Substitutions in a minibinder against a Bacillaceae ABC transporter

The target was an ABC transporter from Bacillaceae, possibly a single domain of it: MEVYEEWQDKLDKDEWYFSNSFESITKEMTSEEAFNYIPNVIEILFRLDDDYLVWETLYFLIELYGIADTTQIHPSLESNWSVLTTHIKKFNDSYATPFKELKNHLRIRK

The starting design was a minibinder of 92 residues: SSSRAARLALEALEERKEEIEAIPIPPSTEEERRAERHILRRIYRKFSRIFGFSDEQEALVKELLSLVMRARMLGIPPPEEAVAAEIRAIAQ

Modelled complex:
Amino acid sequence: MEVYEEWQDKLDKDEWYFSNSFESITKEMTSEEAFNYIPNVIEILFRLDDDYLVWETLYFLIELYGIADTTQIHPSLESNWSVLTTHIKKFNDSYATPFKELKNHLRIRK
Amino acid sequence: SSSRAARLALEALEERKEEIEAIPIPPSTEEERRAERHILRRIYRKFSRIFGFSDEQEALVKELLSLVMRARMLGIPPPEEAVAAEIRAIAQ
Repeated sequence: MEVYEEWQDKLDKDEWYFSNSFESITKEMTSEEAFNYIPNVIEILFRLDDDYLVWETLYFLIELYGIADTTQIHPSLESNWSVLTTHIKKFNDSYATPFKELKNHLRIRK
Repeated sequence: SSSRAARLALEALEERKEEIEAIPIPPSTEEERRAERHILRRIYRKFSRIFGFSDEQEALVKELLSLVMRARMLGIPPPEEAVAAEIRAIAQ
């Protein structure tokens, strides 16, 4: 995915790099389009192996839910929850905050 | 209305006030600096959605928030009221 290519250099040059990149993706999304984009972000999360990128991408997922304006868990997220949780916990020193925020939004206790 | 928009801007700032105040000034760890950047980013995104900022207004708000982060790194955070006033002025 082009957003994550050479991300350290891009972020060093622009502290708003991820904000600008995610904003560009979502700029004209309707609520329905944002909800339907969620499976793409889930797939990205499974491919990431860097703790900072997981952290940024969890906040991207939270942003999509803000645009979608719903507390409904996407079927793709629900079906993959256990495996996704295990994957995220490999990296879970600095990224617990966005994961907790996502769980609170979706009213998930686990 | 600009009056309604100003009220919504103040509410958005207040929602995140406790989170930003929990970060030491200056932030002393990379984790603290990342958290500060993300809190300010979320504040910016809420303003952008409320006000429908033009590209020029977005650039001005991002620059303001970058200056706030730099001031906090120097241990001299700008008063919250001054930051809010600048955001309201940009939104007009």

The site on the target was mostly helical. It combined the aromatic residues Y52, W55 and Y59 with acidic ones such as E23, E56 and E101, while a loop contributed E15 and W16. The binder faced it mainly with its second and third helices. All structures and binding effects described here were predicted by computation, and none was measured. Each variant was made from the best design up to that point, called the working design, and compared with it. Every substitution was in the binder.

1. E to V at position 58 left predicted binding about the same. The glutamate, in helix 3, had sat near the like charge of target E23, which the valine only grazed. Removing an apparent repulsion brought no clear gain, so the starting sequence remained the working design.

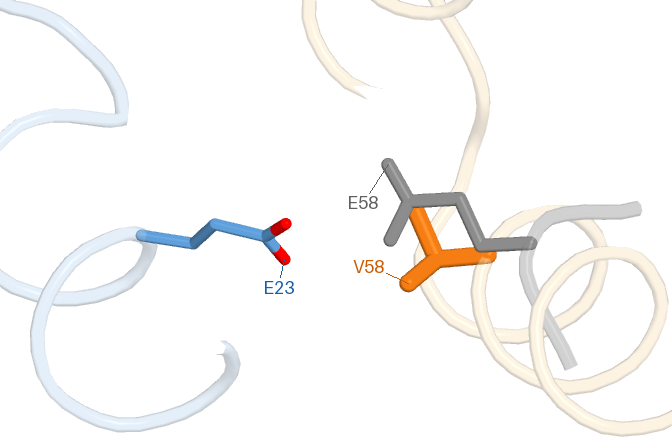
E to V at position 58 beside target E23, with the old side chain in gray, the new one in orange and the target in blue. These views use one predicted model apiece and draw its polar contacts as dashes; only those that persist from model to model count as bonds in the text.

2. R to E at position 41 was predicted to be damaging. From helix 2, the arginine had rested against target W16 and S19 and formed a salt bridge with E56. The variant could not be placed reliably, but the charge reversal probably turned attraction to E56 into repulsion. R41 was kept.

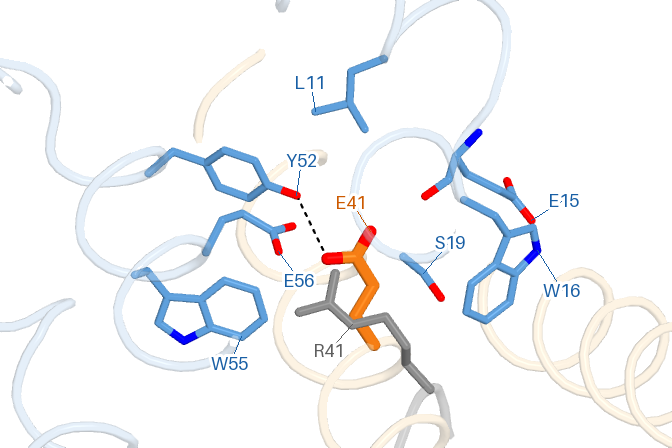
R to E at position 41, with target residues including W16, S19 and E56.

3. L to K at position 40 made predicted binding stronger. The leucine in helix 2 had made no consistent contact, whereas the lysine lay against target E15 and W16 and formed a salt bridge with E15. The binder also shifted: its R37 traded a hydrogen bond to target Y52 for packing against L11 and Y52, its R41 reached target W55, and its R34 left target Y52 and W55. Lysine plausibly suited this target loop by offering a hydrocarbon stem to the tryptophan and a positive tip to the glutamate. This variant became the working design.

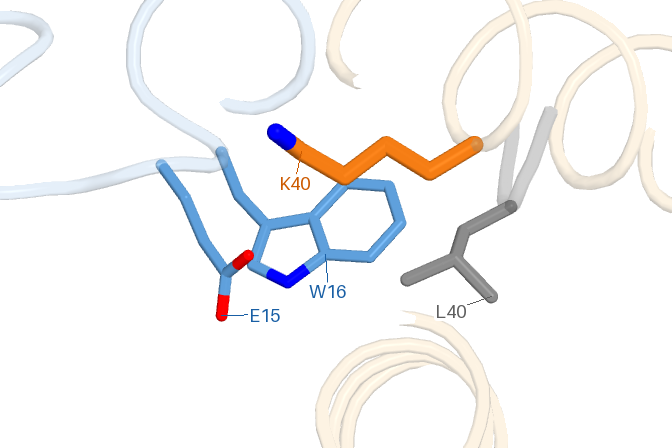
L to K at position 40 with target E15 and W16, the old binder superimposed on the new pose.

4. L to M at position 65 was predicted to destabilize the complex greatly. The leucine, in helix 3, had packed against target W16, and no dependable arrangement emerged with methionine. Both side chains are hydrophobic, which suggested that the branched shape of leucine mattered as well. L65 stayed.

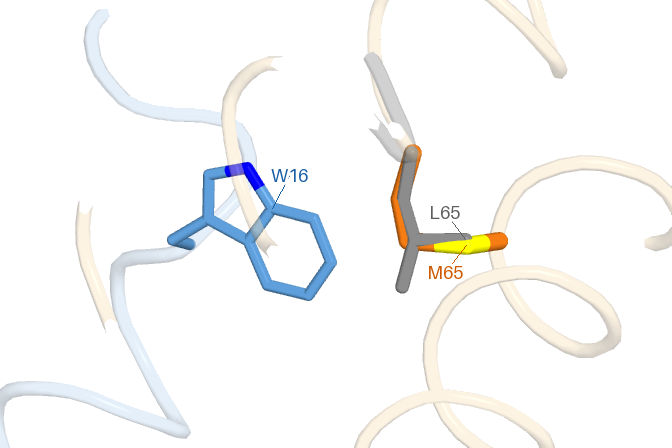
L to M at position 65 beside target W16, with the variant superimposed on the earlier pose.

5. With H to Y at position 38, predicted binding was weaker. In the working design, this helix 2 histidine lay against target Y52 and W55. Tyrosine kept W55 but exchanged Y52 for packing and a hydrogen bond with target Y59, while binder K62 lost its hydrogen bond to target S19. The new contacts apparently did not repay these losses, and the variant was set aside.

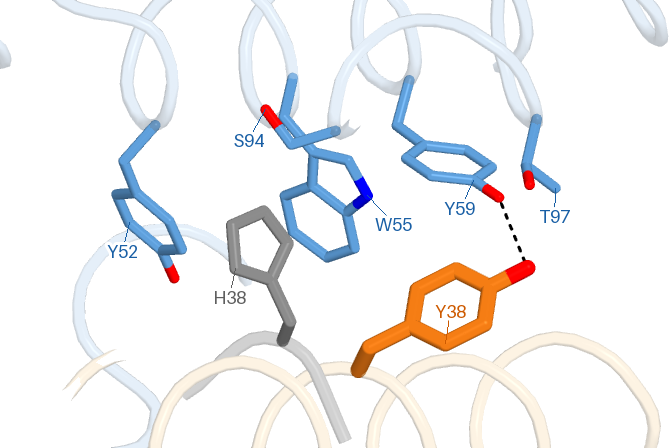
H to Y at position 38, with target residues including Y52, W55 and Y59.

6. K to V at position 62 was predicted to be severely damaging. The lysine had reached from helix 3 across target W16 to hydrogen-bond with S19 and N20. The placement of the variant was uncertain, but a short, nonpolar valine side chain cannot supply those bonds, a likely reason for the loss. K62 was retained.

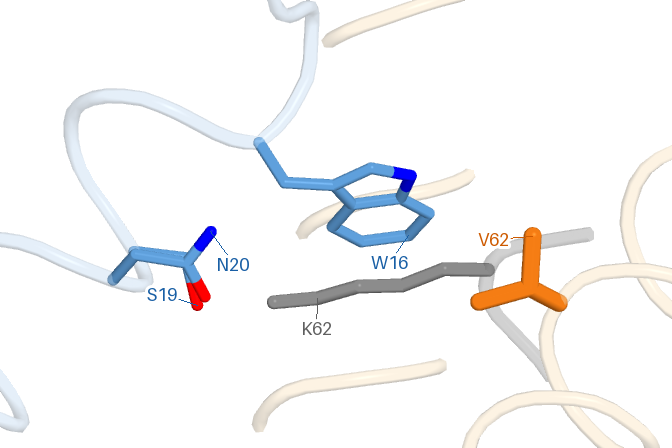
K to V at position 62 with target W16, S19 and N20.

7. H to R at position 38 made predicted binding much stronger. Arginine preserved the contacts with target Y52 and W55 and added packing and a hydrogen bond with Y95, while binder R34 returned to target Y52. A long, positive side chain with a flat end can lie against aromatic rings and still donate hydrogen bonds, which probably suited this aromatic patch on an acidic surface. R38 joined K40 in the working design.

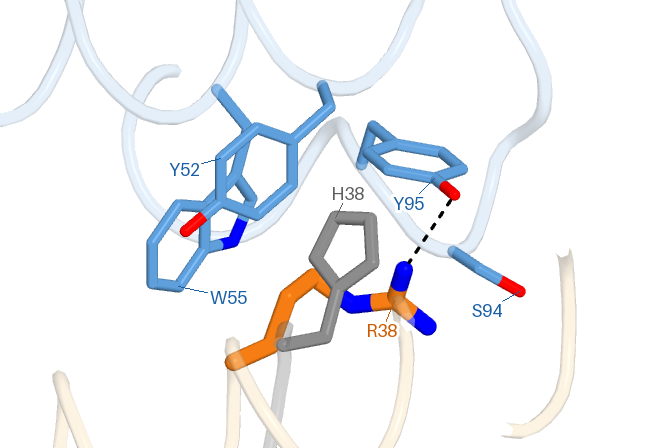
H to R at position 38 with target Y52, W55, S94 and Y95.

8. R to F at position 34 was predicted to destabilize the complex. The helix 2 arginine had touched target Y52 and formed a salt bridge with D50. Phenylalanine packed against target Y52 and Y95 but could not pair with the aspartate, and binder R45 also lost its salt bridge to target E101. Extra aromatic contact seemed a poor exchange for charge pairing, and R34 stayed.

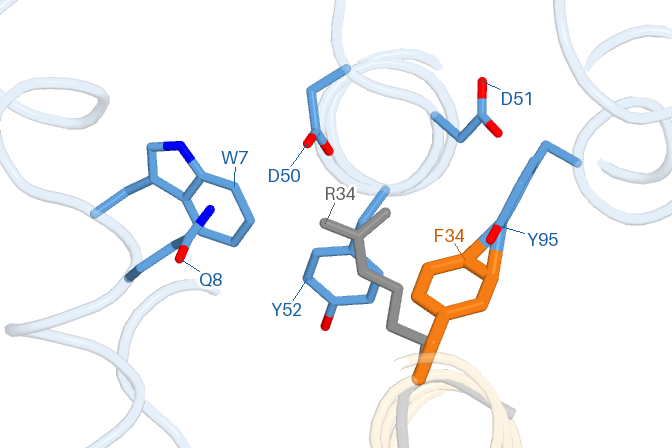
R to F at position 34, with target residues including D50, Y52 and Y95.

9. R to V at position 45, together with K to T at position 62, gave much weaker predicted binding. In helix 2, R45 had lain against target Y59 and paired with E101, whereas valine merely brushed target S19. Threonine touched target E15 and hydrogen-bonded to W16, but lacked the lysine's bonds to target S19, N20 and E23. Gains elsewhere, including a salt bridge from binder R49 to target E63, did not compensate. The cost could not be divided between the substitutions, and neither was kept.

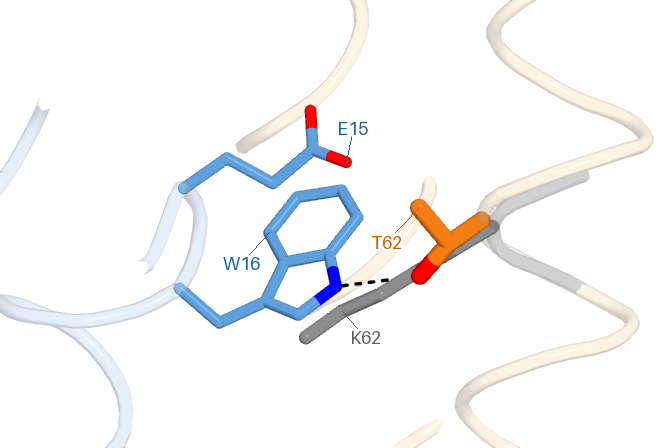
K to T at position 62 with target E15 and W16, the old binder superimposed on the new pose.

10. R to I at position 38 was predicted to be damaging. Isoleucine still contacted target Y52, W55 and Y95, but the hydrogen bond to Y95 disappeared and binder R42 no longer packed against target W55. This suggested that arginine offered more than nonpolar contact, and R38 remained.

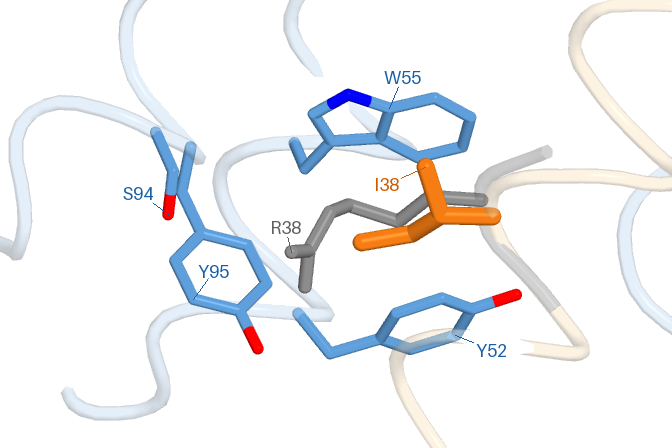
R to I at position 38 with target Y52, W55, S94 and Y95.

11. Combining R to E at position 45 with S to K at position 66 was predicted to destabilize the complex greatly. Glutamate hydrogen-bonded to target S19 in place of the arginine's contacts with Y59 and E101. In helix 3, the serine had hydrogen-bonded to target E15 and W16, while lysine found no lasting partner. Binder K40 and K62 also lost polar contacts. Charge reversal, excess bulk at position 66, or both could have been responsible, and the pair was dropped.

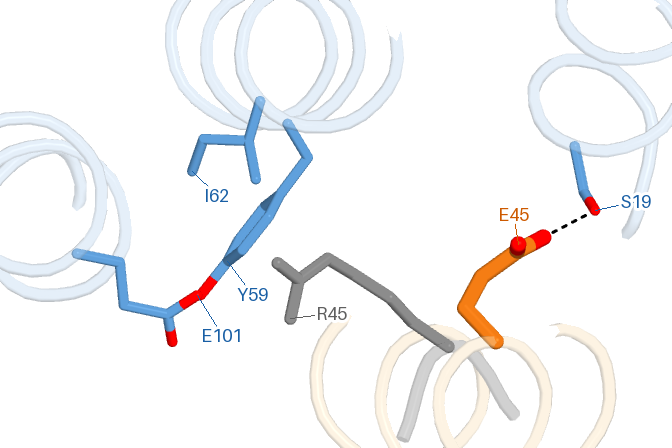
R to E at position 45 with target S19, Y59, I62 and E101.

12. After K to G at position 62, predicted binding was much weaker. The variant had no trustworthy bound position. Glycine has no side chain to replace the lysine's packing against target W16, hydrogen bonds to S19 and N20, or salt bridge with E23, and it may also have loosened helix 3. Since valine had fared similarly, lost lysine contacts were the simpler explanation. K62 stayed.

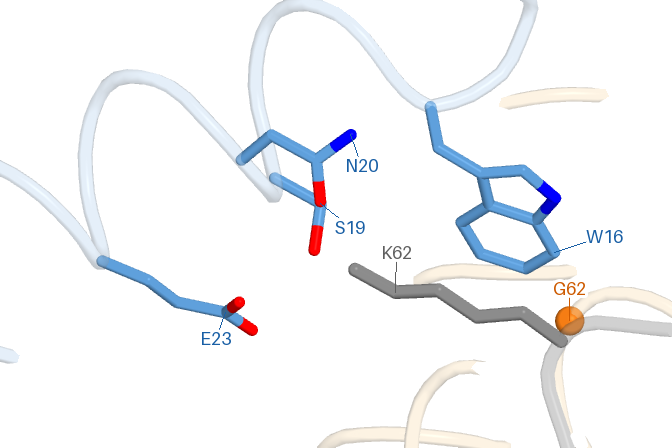
K to G at position 62 with target W16, S19, N20 and E23, the variant superimposed on the earlier pose.

13. R to P at position 38 with R to Y at position 41 was predicted to be severely damaging. Both arginines had contacted target W55, with R38 also bonded to target Y95 and R41 to target E56. The new complex could not be modelled with confidence. Proline may have distorted helix 2, and tyrosine lacks the charge for a salt bridge, but their effects were not separated. Neither was carried forward.

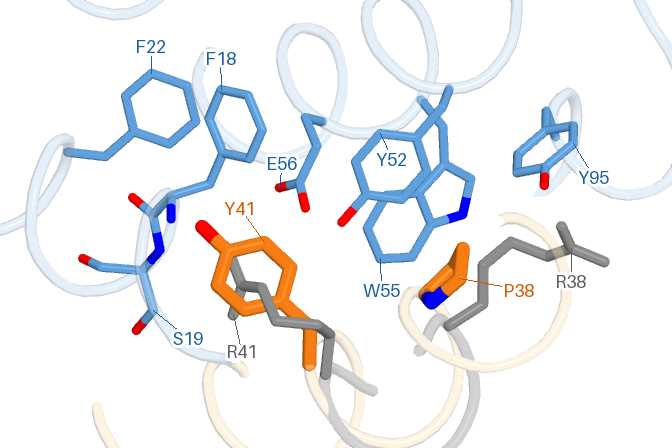
R to P at position 38 and R to Y at position 41, with target residues including Y52, W55, E56 and Y95.

14. E to L at position 30 weakened predicted binding. This helix 2 glutamate had only skimmed target Q8, and leucine made no persistent contact. So small a change at the interface did not explain the result. E30 was kept.

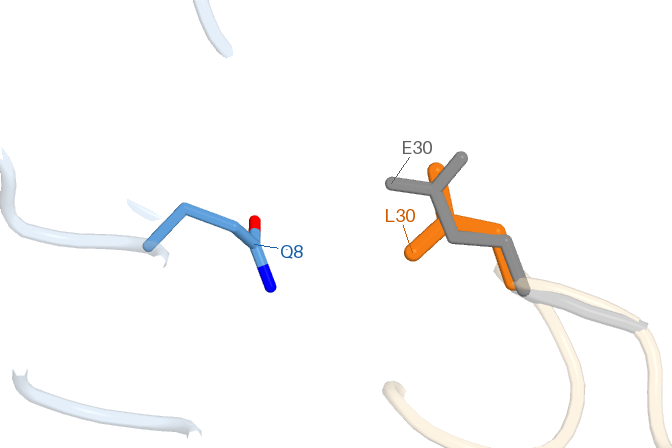
E to L at position 30 with target Q8.

15. R to V at position 38 plus E to G at position 58 was predicted to be tolerated, with no clear change in binding. Valine kept contact with target Y52, W55 and Y95 without the hydrogen bond to Y95, and glycine removed the like charge near target E23. Binder D55 gained a salt bridge with target K27, while binder K40 lost a hydrogen bond to the backbone of target E15. Gains and losses may have cancelled, though neither substitution was tested alone. The working design was unchanged.

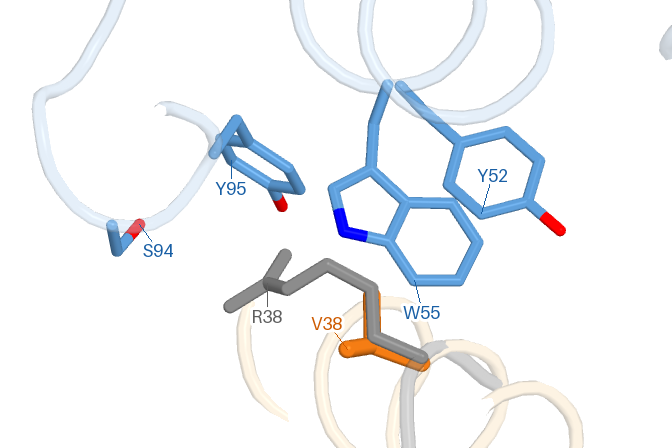
R to V at position 38 with target Y52, W55, S94 and Y95.

16. E to Q at position 30 made little difference to predicted binding. The faint contact with target Q8 lapsed, and binder R42 gained a hydrogen bond to target Y59. Set beside the leucine variant, this hinted at a preference for a polar residue here, charged or not. Glutamine was not adopted.

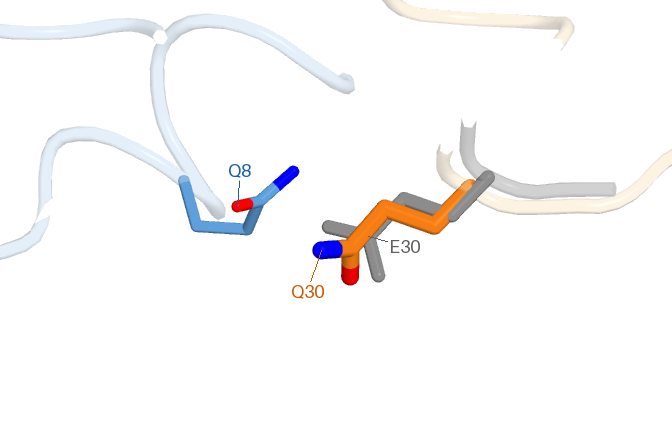
E to Q at position 30 with target Q8.

17. R to D at position 38 was predicted to destabilize the complex greatly. Of the arginine's partners, target Y52, W55 and Y95, aspartate retained only W55. Binder K40 and R42 also lost contacts, and binder E36 came near the like charge of target E15, although binder R37 gained a hydrogen bond to target Y52. A short, negative side chain was probably a poor match for these aromatic and acidic surroundings. R38 stayed.

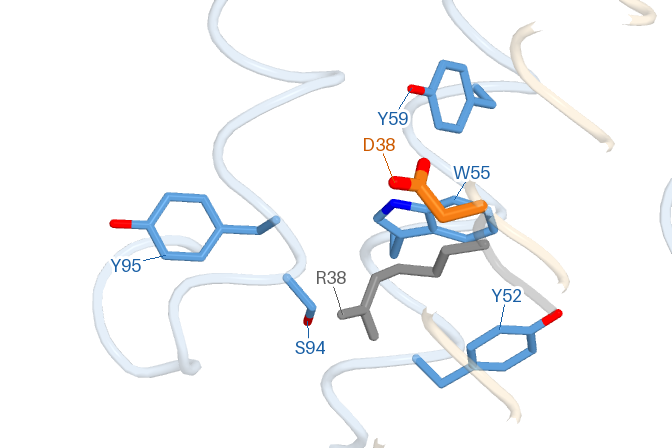
R to D at position 38, with target residues including Y52, W55 and Y95.

18. E to M at position 31, together with R to L at position 42, was predicted to be advantageous. Both lay in helix 2. The glutamate had packed against and hydrogen-bonded to target Y95, whereas methionine had no regular partner. Leucine lay against target W55 and Y59, as the arginine had. A nonpolar side chain may have suited those rings better, but the contacts did not clearly explain the gain, and neither substitution could be credited alone. Both entered the working design.

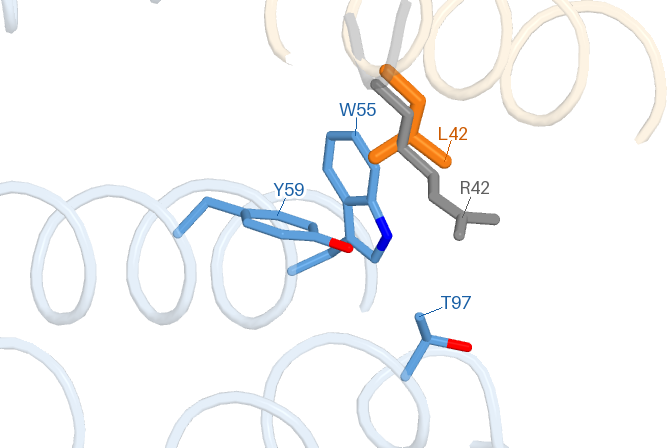
R to L at position 42 with target W55, Y59 and T97.

19. R to H at position 49 made predicted binding much weaker. From helix 2, the arginine had formed a salt bridge with target E101, while histidine made no stable contact, probably because it is shorter and mostly uncharged. Binder R38, which in the working design now bonded to target D51 and S94, also gave up those partners for target Y95. R49 was retained.

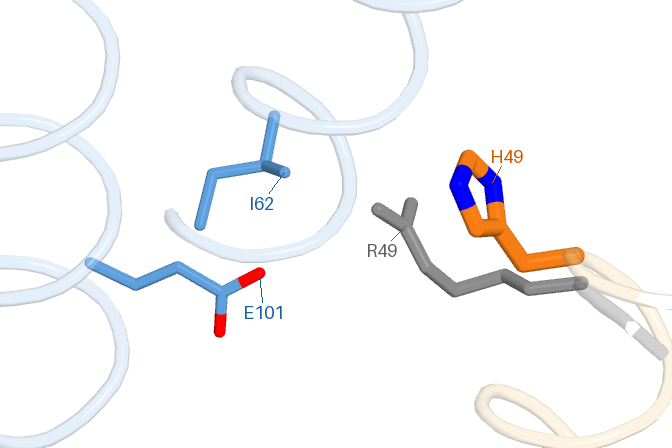
R to H at position 49 with target I62 and E101.

The best design overall was variant 18, whose predicted binding was much stronger than that of the start and whose interface was modelled with confidence. It carried E to M at position 31, H to R at position 38, L to K at position 40 and R to L at position 42.

Its sequence was: SSSRAARLALEALEERKEEIEAIPIPPSTEMERRAERRIKRLIYRKFSRIFGFSDEQEALVKELLSLVMRARMLGIPPPEEAVAAEIRAIAQ

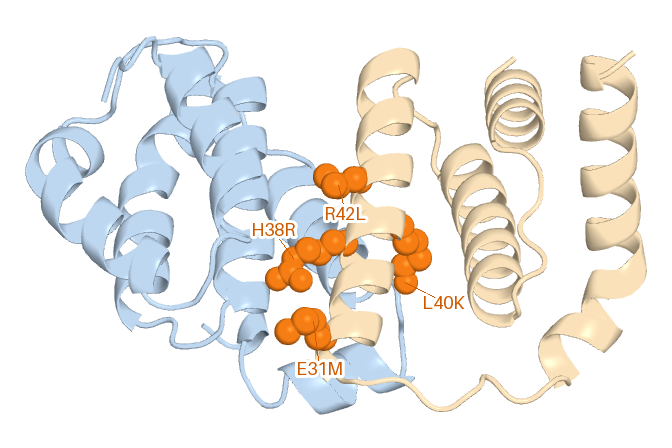
The whole final complex, with the target in pale blue, the binder in pale orange and the side chains that differ from the start as orange spheres.

Against this target, the predictions favored long, positive side chains along binder helix 2, most of them pairing with an acid while lying against an aromatic ring. Binder R34 and R38 served the target patch around D50, D51 and Y52. Binder K40 engaged target E15 and W16, binder R41 engaged target W55 and E56, and binder R45 and R49 paired with target E101. Leucine at position 42 was compatible with target W55 and Y59, though it was tested only alongside M31. In helix 3, the favored arrangement surrounded target W16 with a long hydrogen-bond donor at position 62, a branched leucine at 65 and, less certainly, a small polar serine at 66.

The predictions disfavored acids at binder positions 38 and 41, replacing the positive side chains at 34, 49 or 62, methionine at 65 and leucine at 30. At position 38, tyrosine fell short of histidine and isoleucine fell short of arginine, while valine was tolerated in combination with glycine at 58. Removing the negative charge at position 58 offered no clear predicted benefit by itself.